Researcher: This site includes the histidine on which HPr proteins carry a phosphoryl group. The target is an HPr family phosphocarrier protein from Sediminispirochaeta, and the binder is a nanobody.

Target: MVERTAAIKNRAGIHVRPSGVIIGALNELPVDVRAESDGYEVELNSVMALLSLGLVAGDRVKLKIEGSEAQKYADQIVELFERRYDFPPKENTPQKE

Starting nanobody: QVKLQESGGGLVQPGESLTLSCAVSVRDFSKYSLGWYRQAPGKQREMVASIVPDGRTKYLDSVKGRFTVSRDNTKNTVKLQMNSLKPEDTAIYYCNAQSVVGSNGYDYWGQGTQVTVSS

Predicted structure:
């Protein structure tokens, strides 16, 4: 079992769309992942489970990664949680008159 | 059809309070994850508060201790109590409801309510 901590960077938090991306990616890896935030822990086996953590930007989540290859995928799994999923605002958006 | 309607925005001075309310027209309201987001001009939309079906809450660090999110499952409402308002809290505030059906997730948004804190 490998433990890692991820800091949520997505400004909109881990809402339903990022949750779907993360769970989809985890389902393709040969690991089982549990996530804990503020004393509440879930298995990351569904979008609903991840969404139940209610993660906002700046939250830290502890990832408990199990499997014979847990160490191999640990950094990749942290990146999934720390990824920015939403587009930044455009700096020079033209306005039509 | 899911409909969300925010109310309670306005113009206030620094240090004042506002209460935002959102009416959510759904059958199984208690099963939704709810949240308040805000977007200031030129900035990304950010989640300021979330409240999940079992009532656990999360807050953006910059609003912790000042904002309180709550839900009333009998009235299908989610509220955001905003205390000690600062000019940096100026934004359009959006109510959000999220559901999962099978493996698919759905987001629903209100039209937003403006909160302006004078500088």
């Amino acid at each position: 079992m490998v433990e890692r901590t991820a800091a949520i960077k997505n400004r909109a938090g881990i809402h339903v769309r990022p949750s779907g991306v993360i769970i989809g990616a985890l389902n393709e890896l040969p690991v089982d992942v549990r996530a804990e935030s503020d004393g509440y822990e879930v298995e990351l086996n569904s979008v609903m489970a991840l969404l139940s953590l209610g993660l906002v930007a700046g939250d830290r989540v502890k990832l408990k990664i199990e499997g014979s290859e847990a160490q191999k995928y640990a950094d990749q799994i942290v990146e999934l949680f720390e990824r920015r999923y939403d587009f930044p605002p455009k700096e020079n958006t033209p306005q039509k008159e | 059809q899911v409909k969300l309607q925010e109310s309670g925005g306005g113009l206030v001075q620094p240090g004042e309070s506002l209460t935002l309310s959102c009416a959510v027209s759904v059958r199984d309201f208690s099963k939704y994850s709810l949240g308040w987001y805000r977007q200031a001009p030129g900035k990304q939309r950010e989640m300021v508060a979330s409240i999940v079906p079992d009532g656990r809450t999360k807050y953006l660090d910059s609003v912790k201790g000042r904002f309180t999110v709550s839900r009333d499952n009998t009235k299908n409402t989610v509220k955001l109590q905003m205390n000690s308002l600062k000019p940096e809290d100026t934004a359009i505030y959006y109510c959000n409801a999220q559901s999962v059906v099978g493996s698919n997730g759905y987001d629903y948004w209100g039209q937003g309510t403006q909160v302006t804190v004078s500088s």

Modeller: All structures and binding effects here are computed, not measured. Numbering runs sequentially along each chain, with no antibody scheme. The histidine is the target's His15, and the binder's Gln98 rests against it. Each trial alters the template, meaning the best design so far.

Researcher: What do Ser50Asn, Ser99Asn and Tyr106Gln do?

Modeller: Predicted affinity falls sharply, and no reliable binding arrangement emerges. In the template, Ser50 in CDR2 hydrogen-bonds to the backbone of the target's Gly54, while the other positions, in CDR3, only graze its Val16. Asparagine may be too long for that bond.

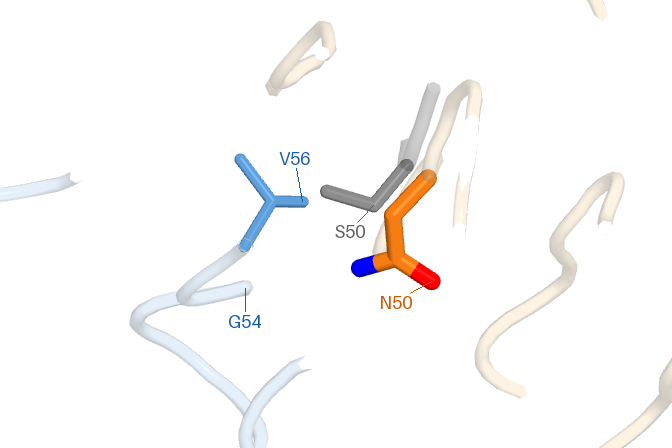
Ser50Asn near the target's Gly54 and Val56, with the old side chain gray, the new one orange and target residues blue. Here and below, any dashes link polar atoms that lie close in one sampled model; a bond that most other predictions lack is treated as absent in the text.

Researcher: And Ser33Ile, Val52Leu and Ser99Gly?

Modeller: That is a much poorer predicted binder, with no dependable placement. Ser33 in CDR1 originally skims the target's Leu51, and Val52 in CDR2 sits against its Ser52. Crowding is possible, as is a looser CDR3 from the glycine.

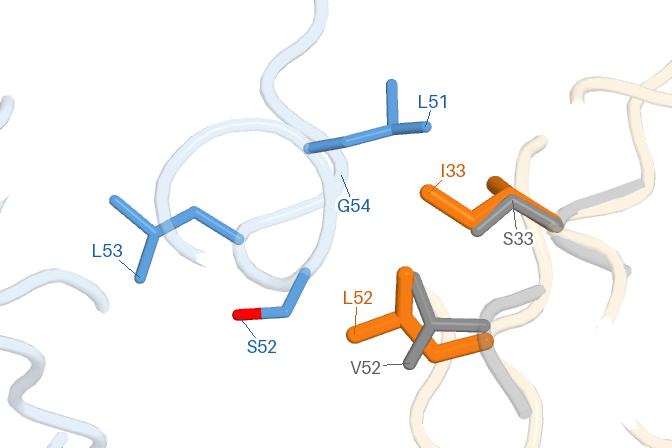
Val52Leu and Ser33Ile, overlaid on the template's pose, near the target's Leu51 and Ser52.

Researcher: How about Asp54Asn, Tyr106Gln and Asp107Val?

Modeller: The set is predicted to be very harmful, leaving the pose uncertain. The template's Asp54 hardly reaches the target's Tyr40, while Asp107 in CDR3 lies against its Val16. Losing the negative charges could matter.

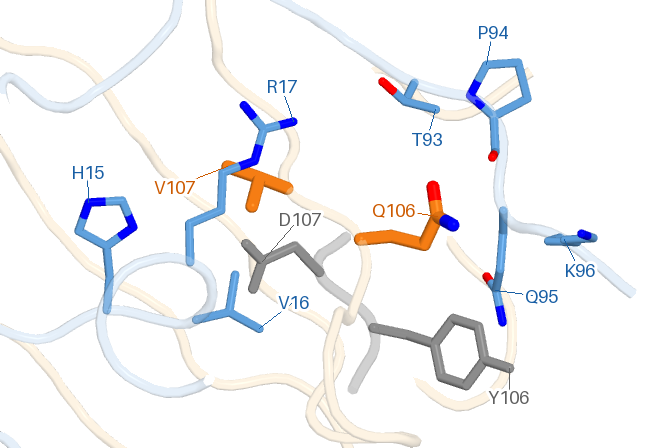
Asp107Val and Tyr106Gln near the target's Val16 and Arg17.

Researcher: What about Val52Thr with Asp54Thr?

Modeller: Predicted affinity drops steeply, and the complex is unresolved. Threonine keeps valine's shape beside the target's Ser52 but adds a hydroxyl that may lack a partner. The lost aspartate could equally be responsible.

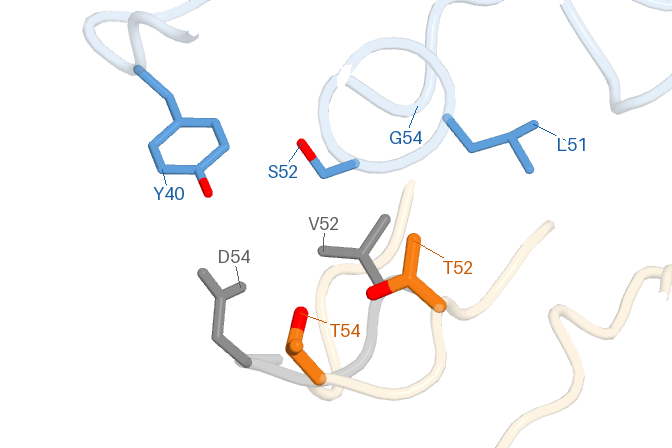
Val52Thr and Asp54Thr near the target's Tyr40 and Ser52.

Researcher: Suppose Ser33Ile and Val52Leu come with Gln98Tyr?

Modeller: The result is a far poorer predicted binder, again without a trustworthy pose. Besides touching the target's His15, Gln98 in CDR3 hydrogen-bonds to the backbone of its Val16. A rigid ring probably cannot reproduce that geometry.

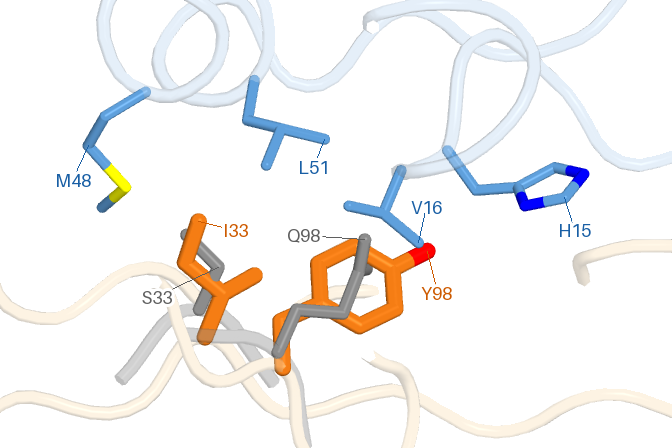
Gln98Tyr and Ser33Ile near the target's His15, Val16 and Leu51.

Researcher: What happens with Val100Ile and Tyr106Gln?

Modeller: Predicted affinity falls a long way. Ile100 in CDR3 keeps valine's contact with the target's Met48 and adds its Leu51, while Gln106 grazes its Val16 as tyrosine does. These contacts don't explain the loss.

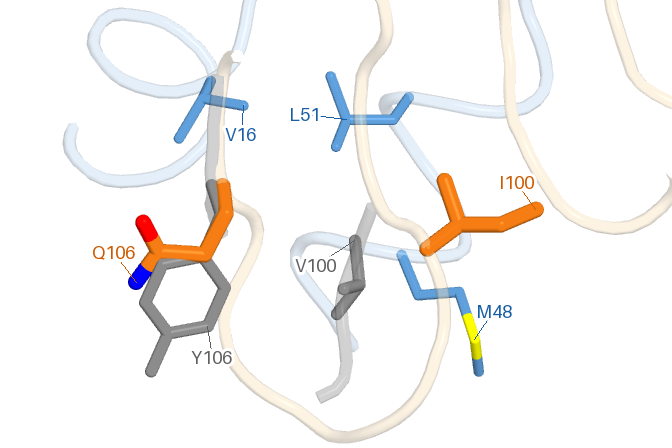
Val100Ile and Tyr106Gln, with the old binder overlaid on the new pose, near the target's Val16, Met48 and Leu51.

Researcher: And Ser33Asp with Ser103Thr?

Modeller: They are predicted to be strongly harmful, and the binder finds no convincing position. Ser103 in CDR3 has no lasting contact to lose. Aspartate would put a charge beside the target's nonpolar Leu51, the likelier problem.

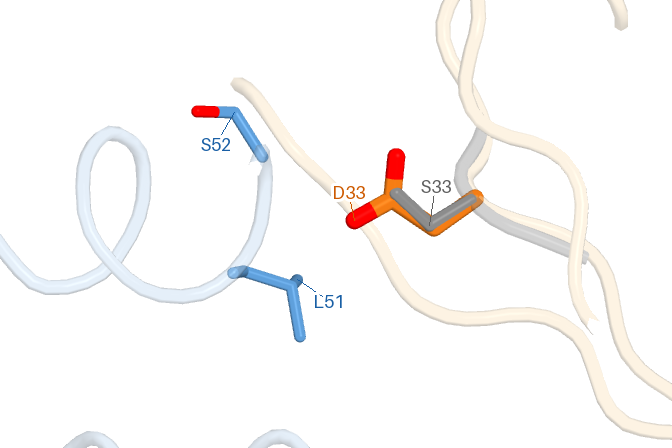
Ser33Asp, overlaid on the template's pose, near the target's Leu51 and Ser52.

Researcher: How do Lys58Met, Gly105Ile and Tyr106Ile fare?

Modeller: They make a much poorer predicted binder whose placement is unclear. Lys58 in CDR2 forms salt bridges with the target's Asp38 and Asp59 and hydrogen-bonds to its Ser37. Uncharged methionine cannot replace that network, though the CDR3 mutations, at the fringe of the target's Val16, may contribute.

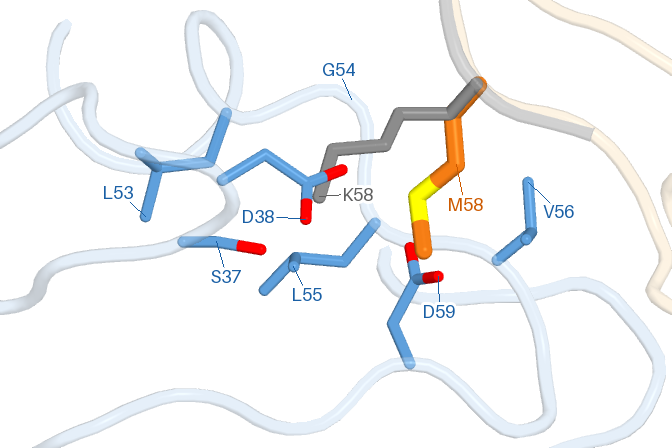
Lys58Met, overlaid on the template's pose, near the target's Ser37, Asp38 and Asp59.

Researcher: What of Lys58Arg with Gln98Tyr?

Modeller: Predicted affinity plunges, with no credible pose. Arginine keeps the charge, but its broad, flat tip may not fit where lysine meets the target's aspartates. Gln98's bond to the target backbone is also at stake.

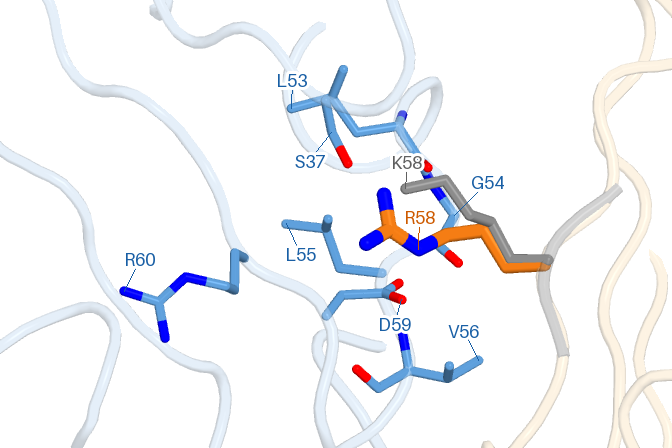
Lys58Arg, overlaid on the template's pose, near the target's Ser37 and Asp59.

Researcher: And Ser33Thr, Tyr59Arg and Gln98Leu?

Modeller: This combination is predicted to be very harmful, and the docking is unreliable. The binder's Tyr59 only brushes the target's Val56, and Ser33 its Leu51. Leucine, like tyrosine, lacks Gln98's amide, so the missing hydrogen bond is a plausible cause.

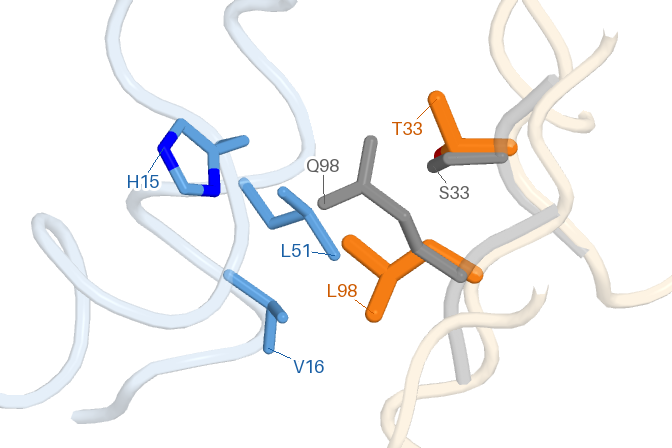
Gln98Leu and Ser33Thr, overlaid on the template's pose, near the target's His15, Val16 and Leu51.

Researcher: What do Ser103Arg and Tyr106His give?

Modeller: A poorer predicted binder. Position 103 stays clear of the target, and His106 skims its Val16 much as tyrosine does, so the contacts offer no explanation.

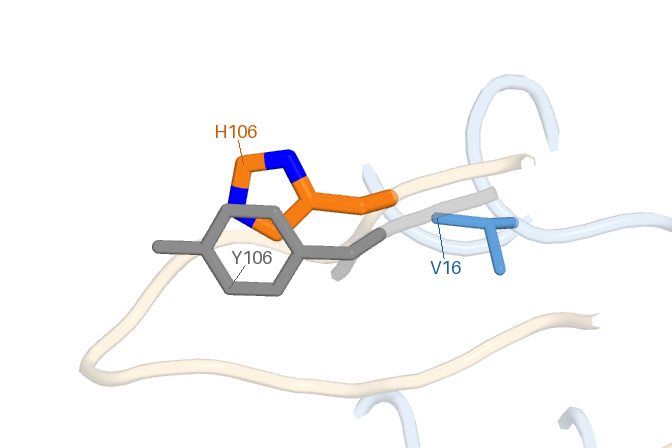
Tyr106His near the target's Val16.

Researcher: How about Ser33Ile with Val100Tyr?

Modeller: Predicted affinity rises, and this becomes the template. Where serine hardly reaches, Ile33 lies against the target's Met48 and Leu51. Tyr100 keeps the contact with its Met48 and extends to its Val16 and Val47. Both seem to cover this nonpolar helical patch more fully, though neither is tested alone. The earlier Ser33Ile losses may therefore reflect its companions, such as Val52Leu.

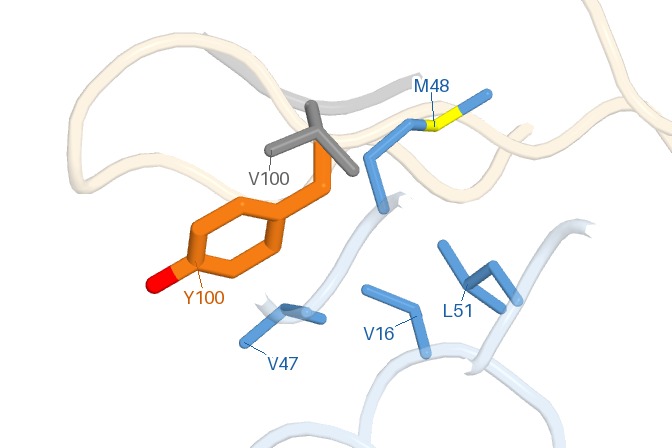
Val100Tyr near the target's Val16, Val47, Met48 and Leu51.

Researcher: On that template, what about Val52Met, Asn104Glu and Gly105Leu?

Modeller: They are predicted to be helpful, and all carry forward. Met52 keeps the contact with the target's Ser52. In CDR3, Glu104 forms a salt bridge with the target's Lys96 where asparagine has no stable partner, and Leu105 settles against its Val16 and Arg17. The binder's Asp107 now pairs with that Arg17, and Gln98 reaches the target's Leu51, although Ser50 loses its hydrogen bond. Charge pairing and added nonpolar contact probably outweigh that loss, but the credit cannot be divided.

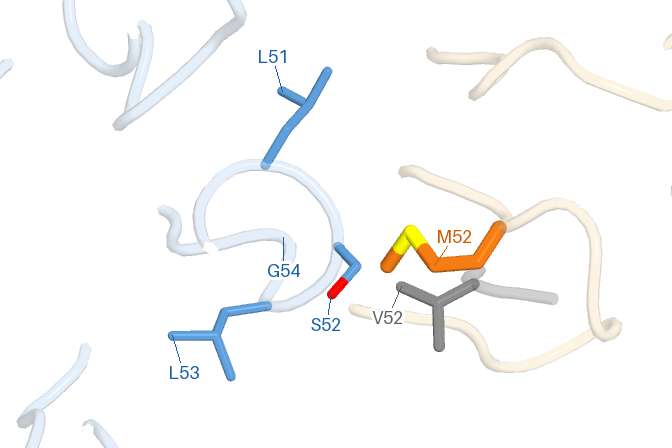
Val52Met near the target's Leu51, Ser52 and Gly54.

Researcher: And Asp54Glu, Tyr100His and Asp107Trp?

Modeller: Predicted affinity falls heavily, and the pose becomes doubtful. Tryptophan cannot keep Asp107's salt bridge to the target's Arg17, and histidine is a smaller, more polar cover for its Val16 and Val47. Either could outweigh the change at position 54, on the edge of the target's Tyr40.

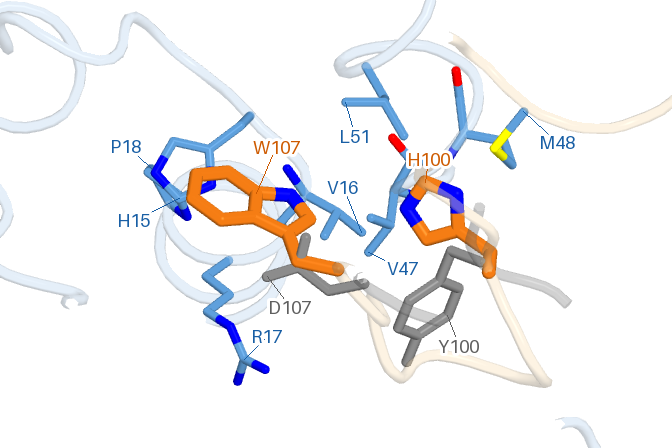
Asp107Trp and Tyr100His, overlaid on the template's pose, near the target's Val16, Arg17 and Val47.

Researcher: What do Arg27Lys and Ser99Tyr do?

Modeller: They are predicted to be harmless but bring no clear gain, so the template stays. Position 27 in CDR1 remains off the interface. Tyr99 leans on the target's Met48, which serine only grazes, without evident benefit.

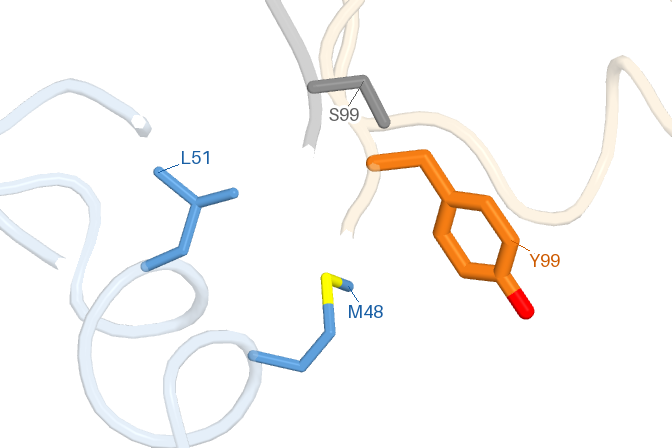
Ser99Tyr near the target's Met48 and Leu51.

Researcher: How about Met52Tyr, Lys58Arg and Glu104Lys?

Modeller: That is a far poorer predicted binder. Tyr52 adds hydrogen bonds to the target backbone at Leu51 and Gly54. Arg58 also bonds to the backbone and keeps the target's Asp59, but loses its Ser37 and Asp38. Lys104 gives up the bridge to the target's Lys96, and Gln98 slips off its Leu51. The new bonds apparently cannot repay the lost charge pairs.

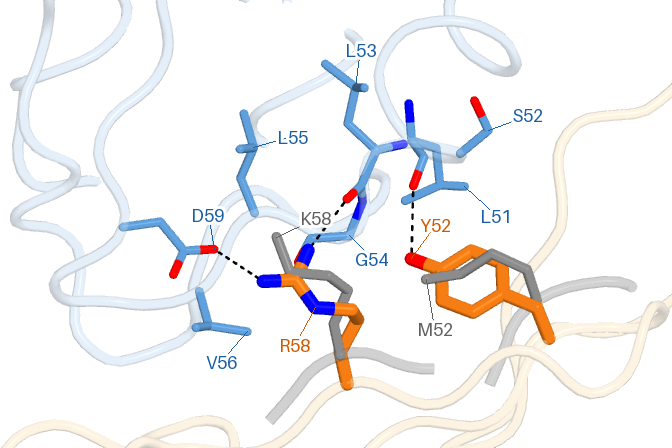
Lys58Arg and Met52Tyr near the target's Leu51, Ser52, Gly54 and Asp59.

Researcher: And Tyr32Lys with Tyr106Gly?

Modeller: Predicted affinity falls. Lys32 in CDR1 just reaches the target's Gln95, and Gly106 brushes its Val16 and Thr93. No firm contact is lost, so perhaps the tyrosines support the binder's own loops.

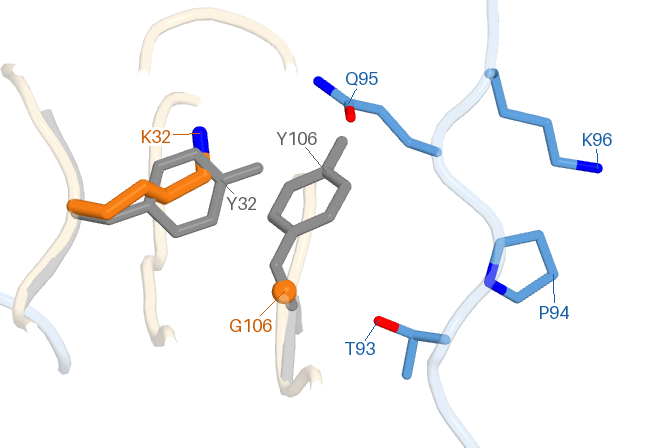
Tyr106Gly and Tyr32Lys near the target's Thr93 and Gln95.

Researcher: Which design is best overall?

Modeller: The one carrying Ser33Ile, Val52Met, Val100Tyr, Asn104Glu and Gly105Leu. It is a far better predicted binder than the start, with a confidently modelled interface.

Final nanobody: QVKLQESGGGLVQPGESLTLSCAVSVRDFSKYILGWYRQAPGKQREMVASIMPDGRTKYLDSVKGRFTVSRDNTKNTVKLQMNSLKPEDTAIYYCNAQSYVGSELYDYWGQGTQVTVSS

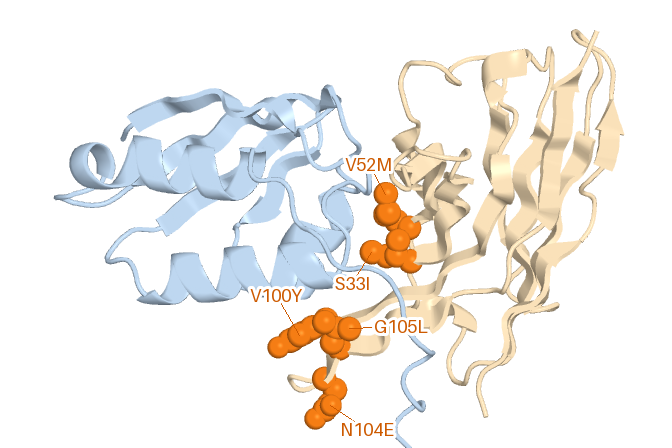
The final complex, with the target pale blue, the binder pale orange and side chains that differ from the start as orange spheres.

Researcher: So what does this target want from a binder?

Modeller: The predictions favor large hydrophobic side chains over the target's Val16, Val47, Met48 and Leu51, supplied by Ile33, Tyr100 and Leu105. Around them they favor matched charges: the binder's Lys58 with the target's Asp38 and Asp59, Glu104 with its Lys96, and Asp107 with its Arg17. Gln98 provides an amide beside the target's His15, and Met52 a flexible chain against its Ser52. Framework residues 44 to 47, never varied, hold the target's Arg11 and Ala12 through backbone hydrogen bonds and a salt bridge from Glu46.

The predictions argue against replacing Lys58, even with arginine, removing Gln98's amide or those acidic partners, and putting a charge at position 33. Every design that replaces Tyr106 also fares worse, despite its slight contact. Since all mutations come in groups, these preferences are inferences.